The surface covered by this minibinder, on an Rpn family recombination-promoting nuclease/putative transposase from Escherichia coli, was built around a helix bearing many hydrophobic side chains. Strands flanked it, with polar and charged groups on one side and mostly nonpolar ones on the other. All structures were models, and each gain, loss or retention of binding was computed rather than measured.

Target sequence: MSRKKDKNTPTPHDAAFRAFMASPEVARDFVSLHLPEEYRQLCELSTLRLEPCTFVDQDLKQYACDALFSMKTVSSEDGYVYCLVEHQSTENAFMAFRMLRYAVAAMQRHFEQHKVLPLVIPM

Starting binder, 65 residues: DVFDEIFKLLEEYEENPDNKEGAVSKLLEMVEKFLKENDESDEEVKEVLEEVISRLKEIKKEIKQ

This is the structural model for those sequences.
Amino acid sequence: MSRKKDKNTPTPHDAAFRAFMASPEVARDFVSLHLPEEYRQLCELSTLRLEPCTFVDQDLKQYACDALFSMKTVSSEDGYVYCLVEHQSTENAFMAFRMLRYAVAAMQRHFEQHKVLPLVIPM
Amino acid sequence: DVFDEIFKLLEEYEENPDNKEGAVSKLLEMVEKFLKENDESDEEVKEVLEEVISRLKEIKKEIKQ
Repeated sequence: MSRKKDKNTPTPHDAAFRAFMASPEVARDFVSLHLPEEYRQLCELSTLRLEPCTFVDQDLKQYACDALFSMKTVSSEDGYVYCLVEHQSTENAFMAFRMLRYAVAAMQRHFEQHKVLPLVIPM
Repeated sequence: DVFDEIFKLLEEYEENPDNKEGAVSKLLEMVEKFLKENDESDEEVKEVLEEVISRLKEIKKEIKQ
């Protein structure tokens, strides 16, 4: 009977994915391809950054999404859009909770630094 | 769908950023309602939702400062 893998532990596939996304050209191509057009119009793609995708819960345990990107918006000098990338094959309600978890953690970190709330888009 | 509503709310905030407290308060209300409606949920789900609530409360407190 196989044990469930720790959902917050990166797999080798996740690590390879993040390594590819560390290349700015690869990351920009990925975001250009997968970001829905309505959001792409809001974003200044030339400002794309790969952000730290690791977070710490209240028990000081680390967890991470596959990748986290930020971009400035074209409409506001203080506007930011974050793109959450989560590559796991789980397509149930628990995946949705993980996306929410990552989104709000990213929002808090951004707010602590910039004092504005970003738009967060799951990809 | 709760997640669609949450992300739409962030989109509305981007269009009208002056109402940070309102946006965070609505998010908090939505997540708290979801936790209440899923009272028999997996403990891991409850921990995630409680973490989300805690972070939103911290953001809300900082907005008032």

The binder had three helices. The first laid F3, I6, F7 and L10 on the target's hydrophobic face, the second touched it in a few places, and the third ran from target F94 to K115. Each mutant was made from the running best, initially the starting binder, and compared with it.

Y13D/V52W gave a much lower predicted affinity. Binder Y13 had rested on target L117, and V52 on target L100 and V104, but the mutant could not be placed reliably. Aspartate brought charge to a nonpolar contact and tryptophan brought bulk to another, so either could have been responsible.

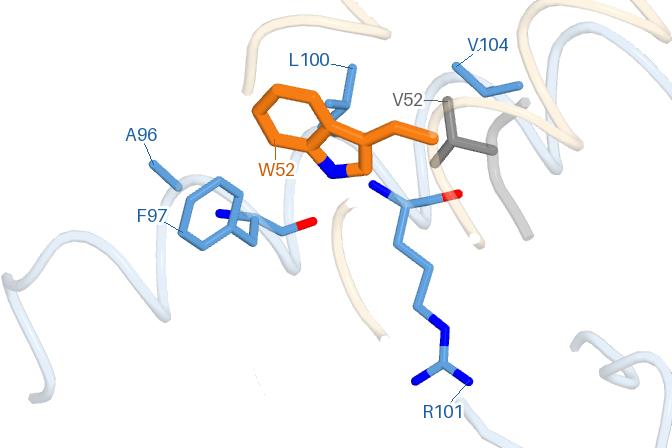
V52W, overlaid on the earlier pose near target L100 and V104, with the old side chain gray, the new one orange and target residues blue. In every panel, a dashed line is a polar contact in that particular model; the text follows the consensus of the predictions, so the two can differ.

With I59H/E62Y, predicted affinity fell sharply. In the third helix, I59 had packed against target Q108 and F111, while E62 touched F111, lay near the like-charged E112 and formed a salt bridge with target K115. No convincing complex emerged, and the cost of a more polar ring at 59 could not be separated from that of losing the acid at 62.

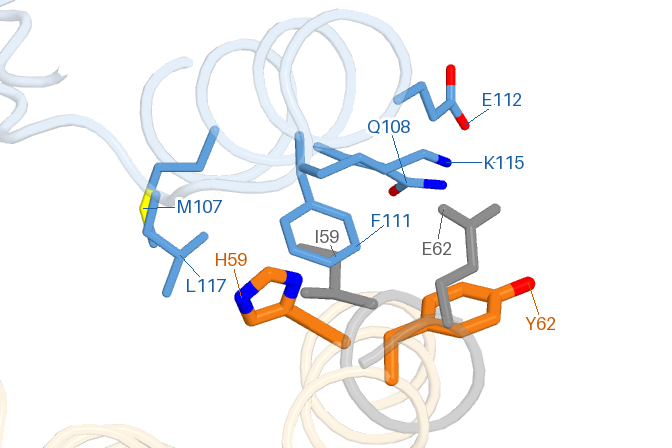
I59H/E62Y beside target Q108, F111, E112 and K115.

E51M left predicted affinity far lower. The binder's glutamate had lain against target D57, hydrogen-bonded to target Y63 and paired with target R101. Methionine has a similar reach but no carboxylate, and the loss of those polar bonds probably explained why the binding mode became uncertain.

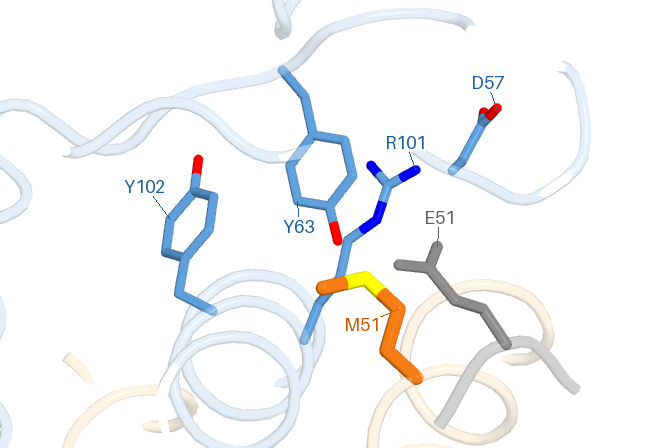
E51M, overlaid on the earlier pose near target D57, Y63 and R101.

V48I raised predicted affinity and became the running best. Isoleucine met the same target residues as valine, F97 and R101, and its extra carbon may have filled the space between the aromatic ring and the arginine more fully. Binder E51 also came near the like charge of target D57, without cancelling the gain.

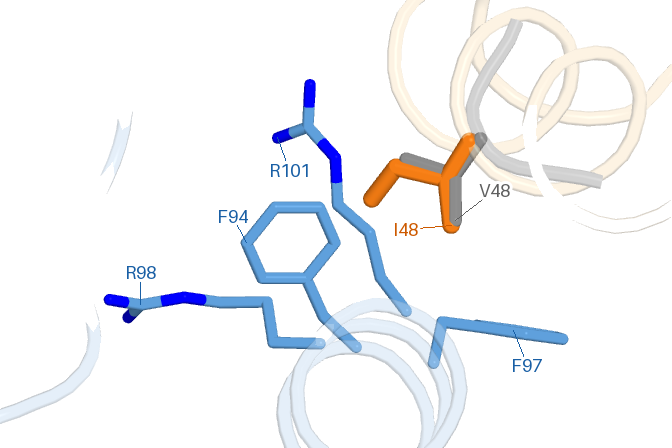
V48I with target F94, F97, R98 and R101.

For R55K, predicted affinity was much lower. The binder's arginine had hydrogen-bonded to the backbone of target V56 and to Y63 and Q108, while lying across V104, A105 and Q108. Lysine kept the charge, yet yielded no dependable pose. Its shorter side chain and single amine presumably could not span the partners reached by a flat guanidinium group.

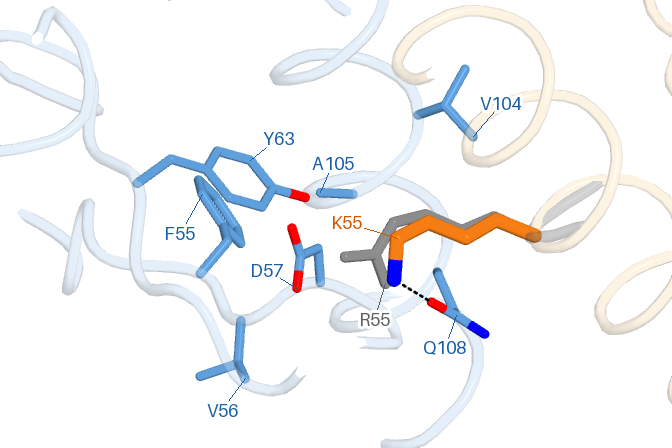
R55K among target V56, Y63, V104, A105 and Q108.

E58Q left predicted affinity essentially unchanged and was not kept. The hydrogen bond from binder E58 to target Q108 dwindled to a glancing contact, and binder E62 lost its salt bridge with target K115. Neither bond appeared to contribute much.

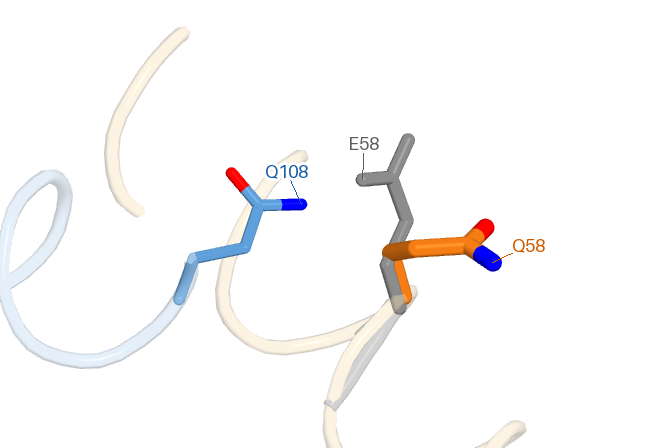
E58Q beside target Q108.

Predicted affinity also held about level with L10G, so leucine stayed. This first-helix residue had packed on target M107, whereas glycine only grazed target L119, and binder F7 lost contact with target A103. Glycine removes packing surface and usually destabilizes helices, and the contacts did not explain why it was tolerated.

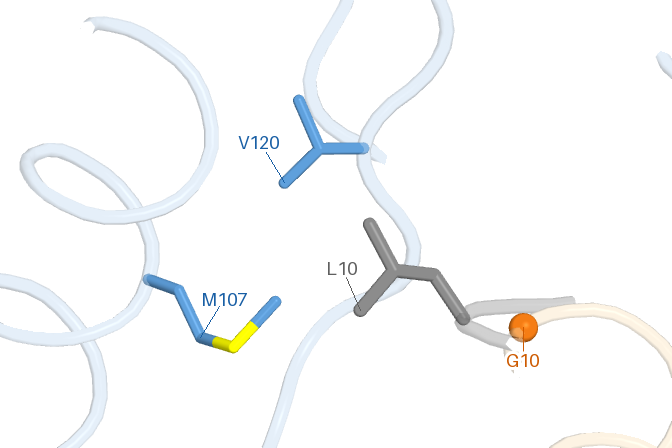
L10G near target M107 and V120.

V31A/E51K lowered predicted affinity greatly. Binder V31, in the second helix, had no persistent target contact, while lysine at 51 put a positive charge where an acid had paired with target R101. No reliable pose was found. The charge reversal was the likelier cause, given E51M, although alanine could also have loosened the binder's own fold.

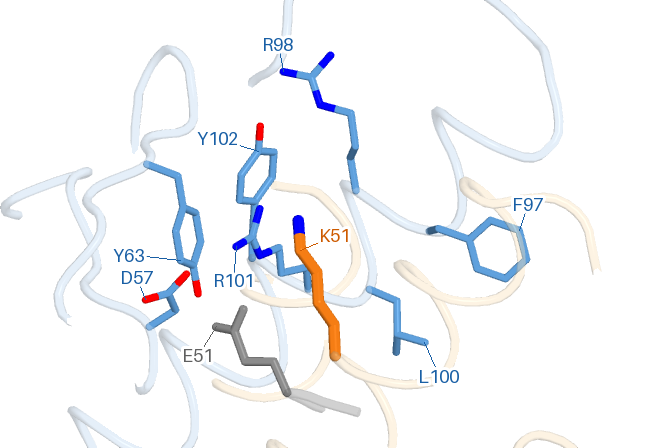
E51K, overlaid on the earlier pose near target D57, Y63 and R101.

F3Y brought a higher predicted affinity and joined V48I in the running best. Phenylalanine had touched target A96 and F97, but tyrosine kept only A96. The first helix settled differently: binder I6 gained target F97, F7 exchanged A103 for A96, and L10 exchanged M107 for L100. Binder I59 also lost target F111. The new hydroxyl made no identified hydrogen bond with the target, so the benefit may have come from this repacking.

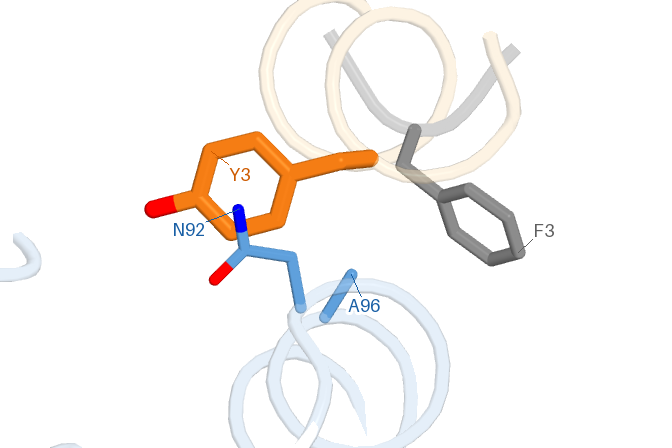
F3Y near target N92 and A96, with the old binder overlaid on the new pose.

K20R reduced predicted affinity. In the running best, this second-helix lysine packed against target L117 and hydrogen-bonded to its backbone. Arginine did both and also reached target L119, while binder Y13 gained target P118. Across the interface, however, binder E51 lost its salt bridge with target R101, which may have outweighed the added packing.

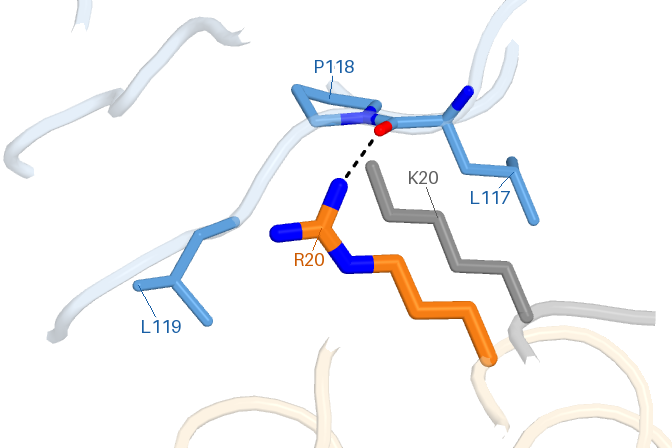
K20R beside target L117, P118 and L119.

Predicted affinity dropped steeply with V52F. The binder's valine had nestled against target L100, R101 and V104, and with phenylalanine there the binder had no well-defined placement. The site apparently lacked room for an aromatic ring, which would also fit the earlier result with tryptophan.

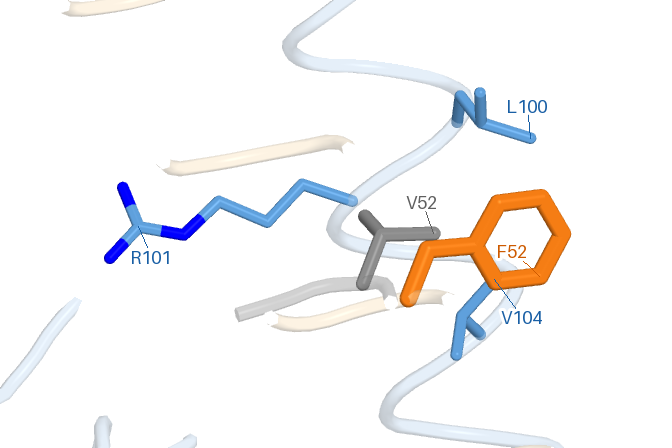
V52F against target L100, R101 and V104.

R55Y/E62L likewise had a far lower predicted affinity. Tyrosine could not be expected to reproduce arginine's bonds to target V56, Y63 and Q108, while leucine replaced an acid that by now only packed on target F111. The complex could not be modelled with confidence. R55K pointed to position 55 as the main cause, though the pair did not isolate it.

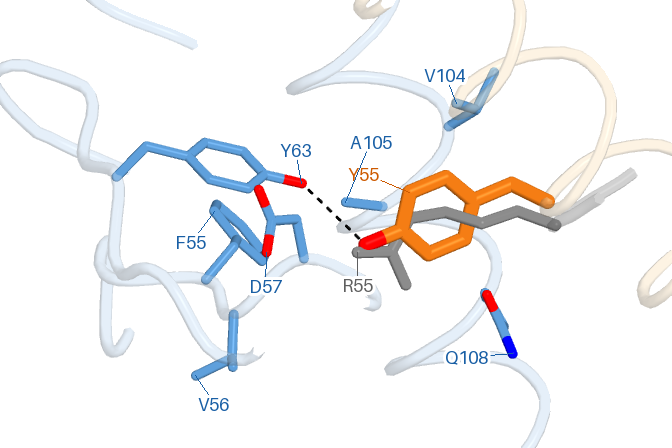
R55Y among target V56, Y63, V104 and Q108.

L10A/E62Y resulted in lower predicted affinity. Alanine touched target L119 in place of leucine's L100, and tyrosine kept the contact with target F111. Binder V2 and Y3 gained packing, but I6 lost target F97, and F7 lost A96 and M99. The rearranged first helix may have fitted less well, but since glycine had been tolerated at 10 in an earlier background, the smaller side chain could not simply be blamed.

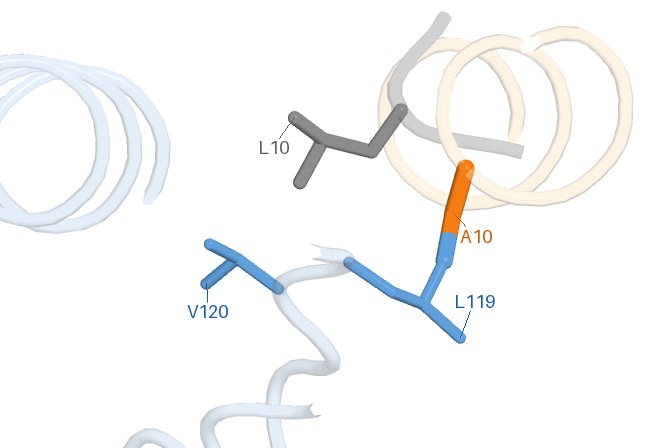
L10A near target L119 and V120, with the old binder overlaid on the new pose.

A much lower predicted affinity followed L49Y/R55I. Tyrosine at 49 kept target F97 and added L100, while isoleucine at 55 still packed on target V104 and Q108 but made none of arginine's hydrogen bonds. The binder shifted, bringing its first helix toward target L119, I121 and P122 and away from A96, F97 and M99. Nonpolar contact seemed a poor substitute for the arginine's bonds, although the bulkier tyrosine may have contributed.

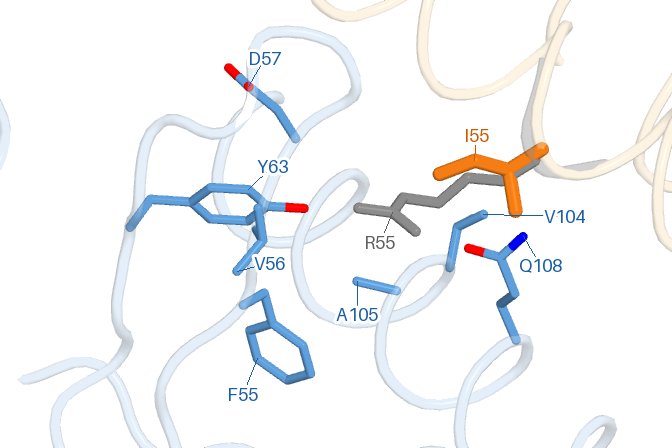
R55I among target V56, Y63, V104 and Q108.

I63V made little difference to predicted affinity and was not carried forward. Near the end of the binder's third helix, valine still packed on target F111 and also touched L117. This edge of the interface seemed indifferent to a slightly smaller hydrophobic group.

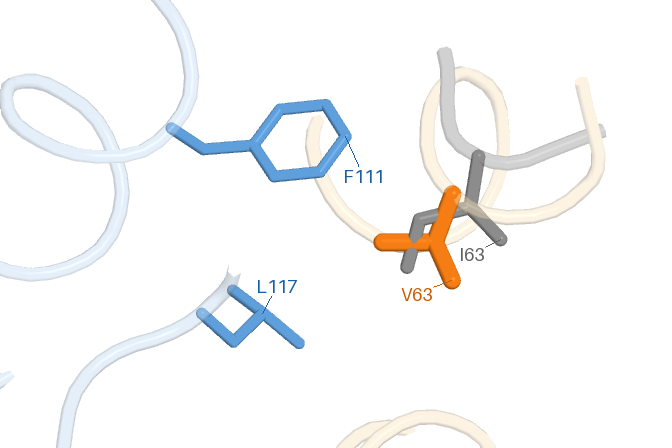
I63V beside target F111 and L117.

With F34W, predicted affinity stayed about the same, and phenylalanine was retained. The larger ring in the second helix met target L100 instead of F97, and the binder moved. Binder Y3 left target A96 for A103, P122 and a hydrogen bond to the V120 backbone, while I6 lost F97 and F7 lost A96. Gains and losses apparently balanced.

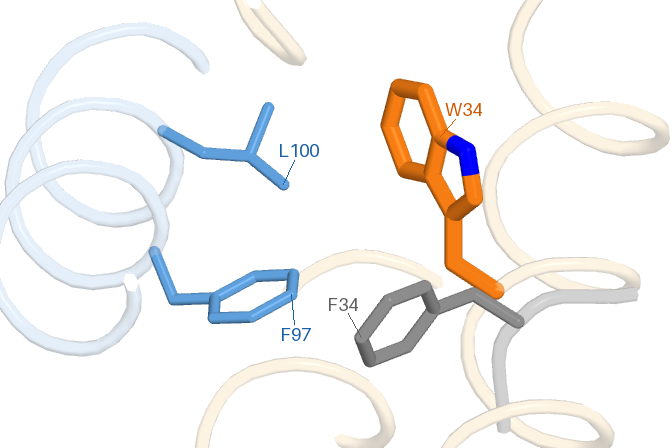
F34W near target F97 and L100.

L56E lowered predicted affinity. The binder's leucine had packed on target V104, which glutamate scarcely reached. Binder I6, F7 and L10 lost target F97, A96 and L100, respectively, and new contacts elsewhere, including a restored salt bridge from binder E62 to target K115, did not compensate. A carboxylate was probably ill suited to this nonpolar patch.

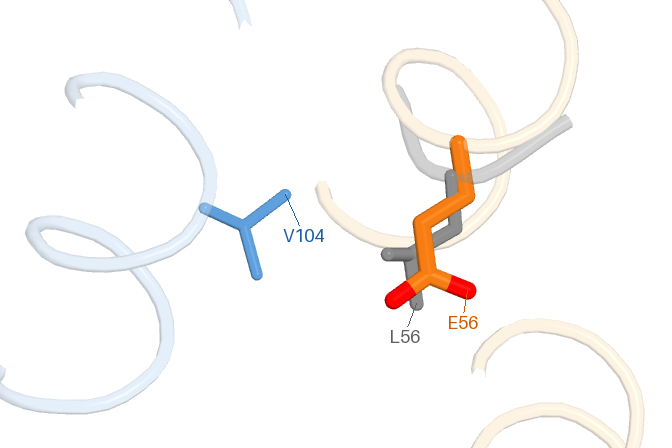
L56E beside target V104.

Predicted affinity was higher for E14N/E51D, which became the running best. In the first helix, E14 had hydrogen-bonded to target Y39 and packed on V120 and I121. Asparagine instead bonded to the V120 backbone and packed on L119 and I121. Aspartate at 51 kept the hydrogen bond to target Y63 and the salt bridge with R101, though it lay near the like-charged D57, and binder E47 gained a salt bridge with target K61. An amide suits a strand's backbone, and the shorter acid preserved what methionine and lysine could not, but neither mutation could be credited alone.

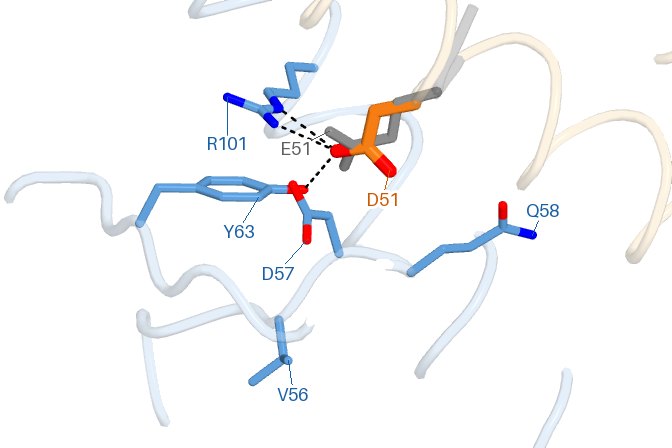
E51D among target D57, Q58, Y63 and R101.

F34W/I63L produced no clear change in predicted affinity and was not adopted. Binder F34 no longer had a lasting target contact, and tryptophan only brushed target F97 and L100. Leucine at 63 packed on target F111 and L117, as valine had. Both positions seemed to accept these hydrophobic exchanges without profiting from them.

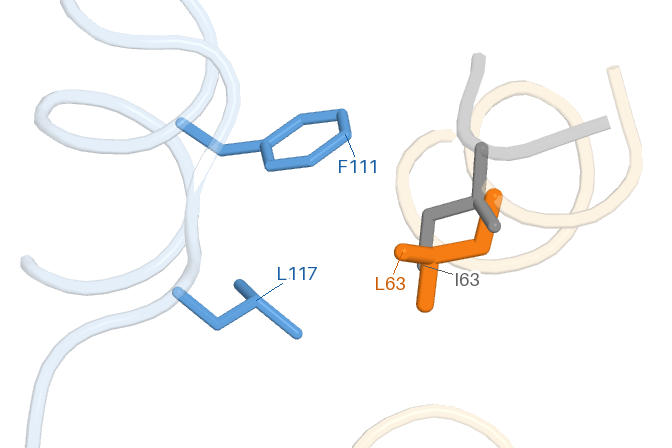
I63L beside target F111 and L117.

The best design overall carried F3Y/E14N/V48I/E51D. Its predicted affinity was much higher than that of the starting binder, and its interface was modelled with confidence.

Final binder: DVYDEIFKLLEEYNENPDNKEGAVSKLLEMVEKFLKENDESDEEVKEILEDVISRLKEIKKEIKQ

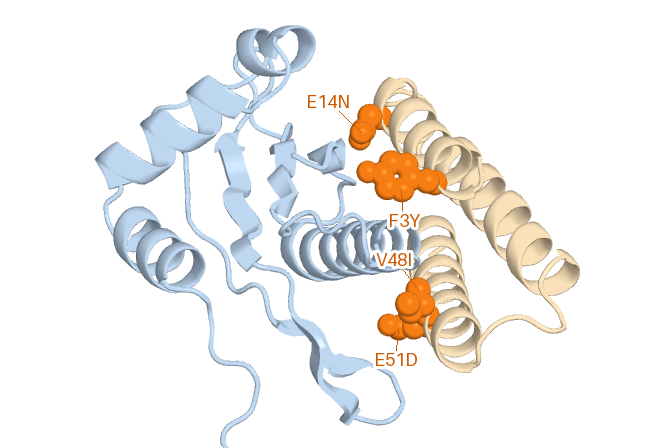
The whole final complex, with the target pale blue, the binder pale orange and the side chains that differ from the start as orange spheres.

For this target, the predictions favored a polar anchor beside closely fitted hydrophobic packing, both carried mainly by the binder's third helix. The anchor called for arginine at 55, bonding to target Y63, Q108 and the V56 backbone, and an acid at 51, meeting target Y63 and R101. The packing called for aliphatic side chains: isoleucine at 48 against target F97 and R101, a compact valine at 52 against L100 and V104, and leucine at 56 against V104.

In the first helix, the predictions favored tyrosine at 3, with I6 and F7 covering the region around target A96. Asparagine at 14, bonded to the target V120 backbone, was favored together with aspartate at 51. Binder positions 34, 58 and 63 tolerated the conservative changes tried. The changes to avoid, by these predictions, were replacing R55, even with lysine, removing or reversing the charge at 51, and putting an aromatic ring at 52, followed by an acid at 56 or arginine at 20.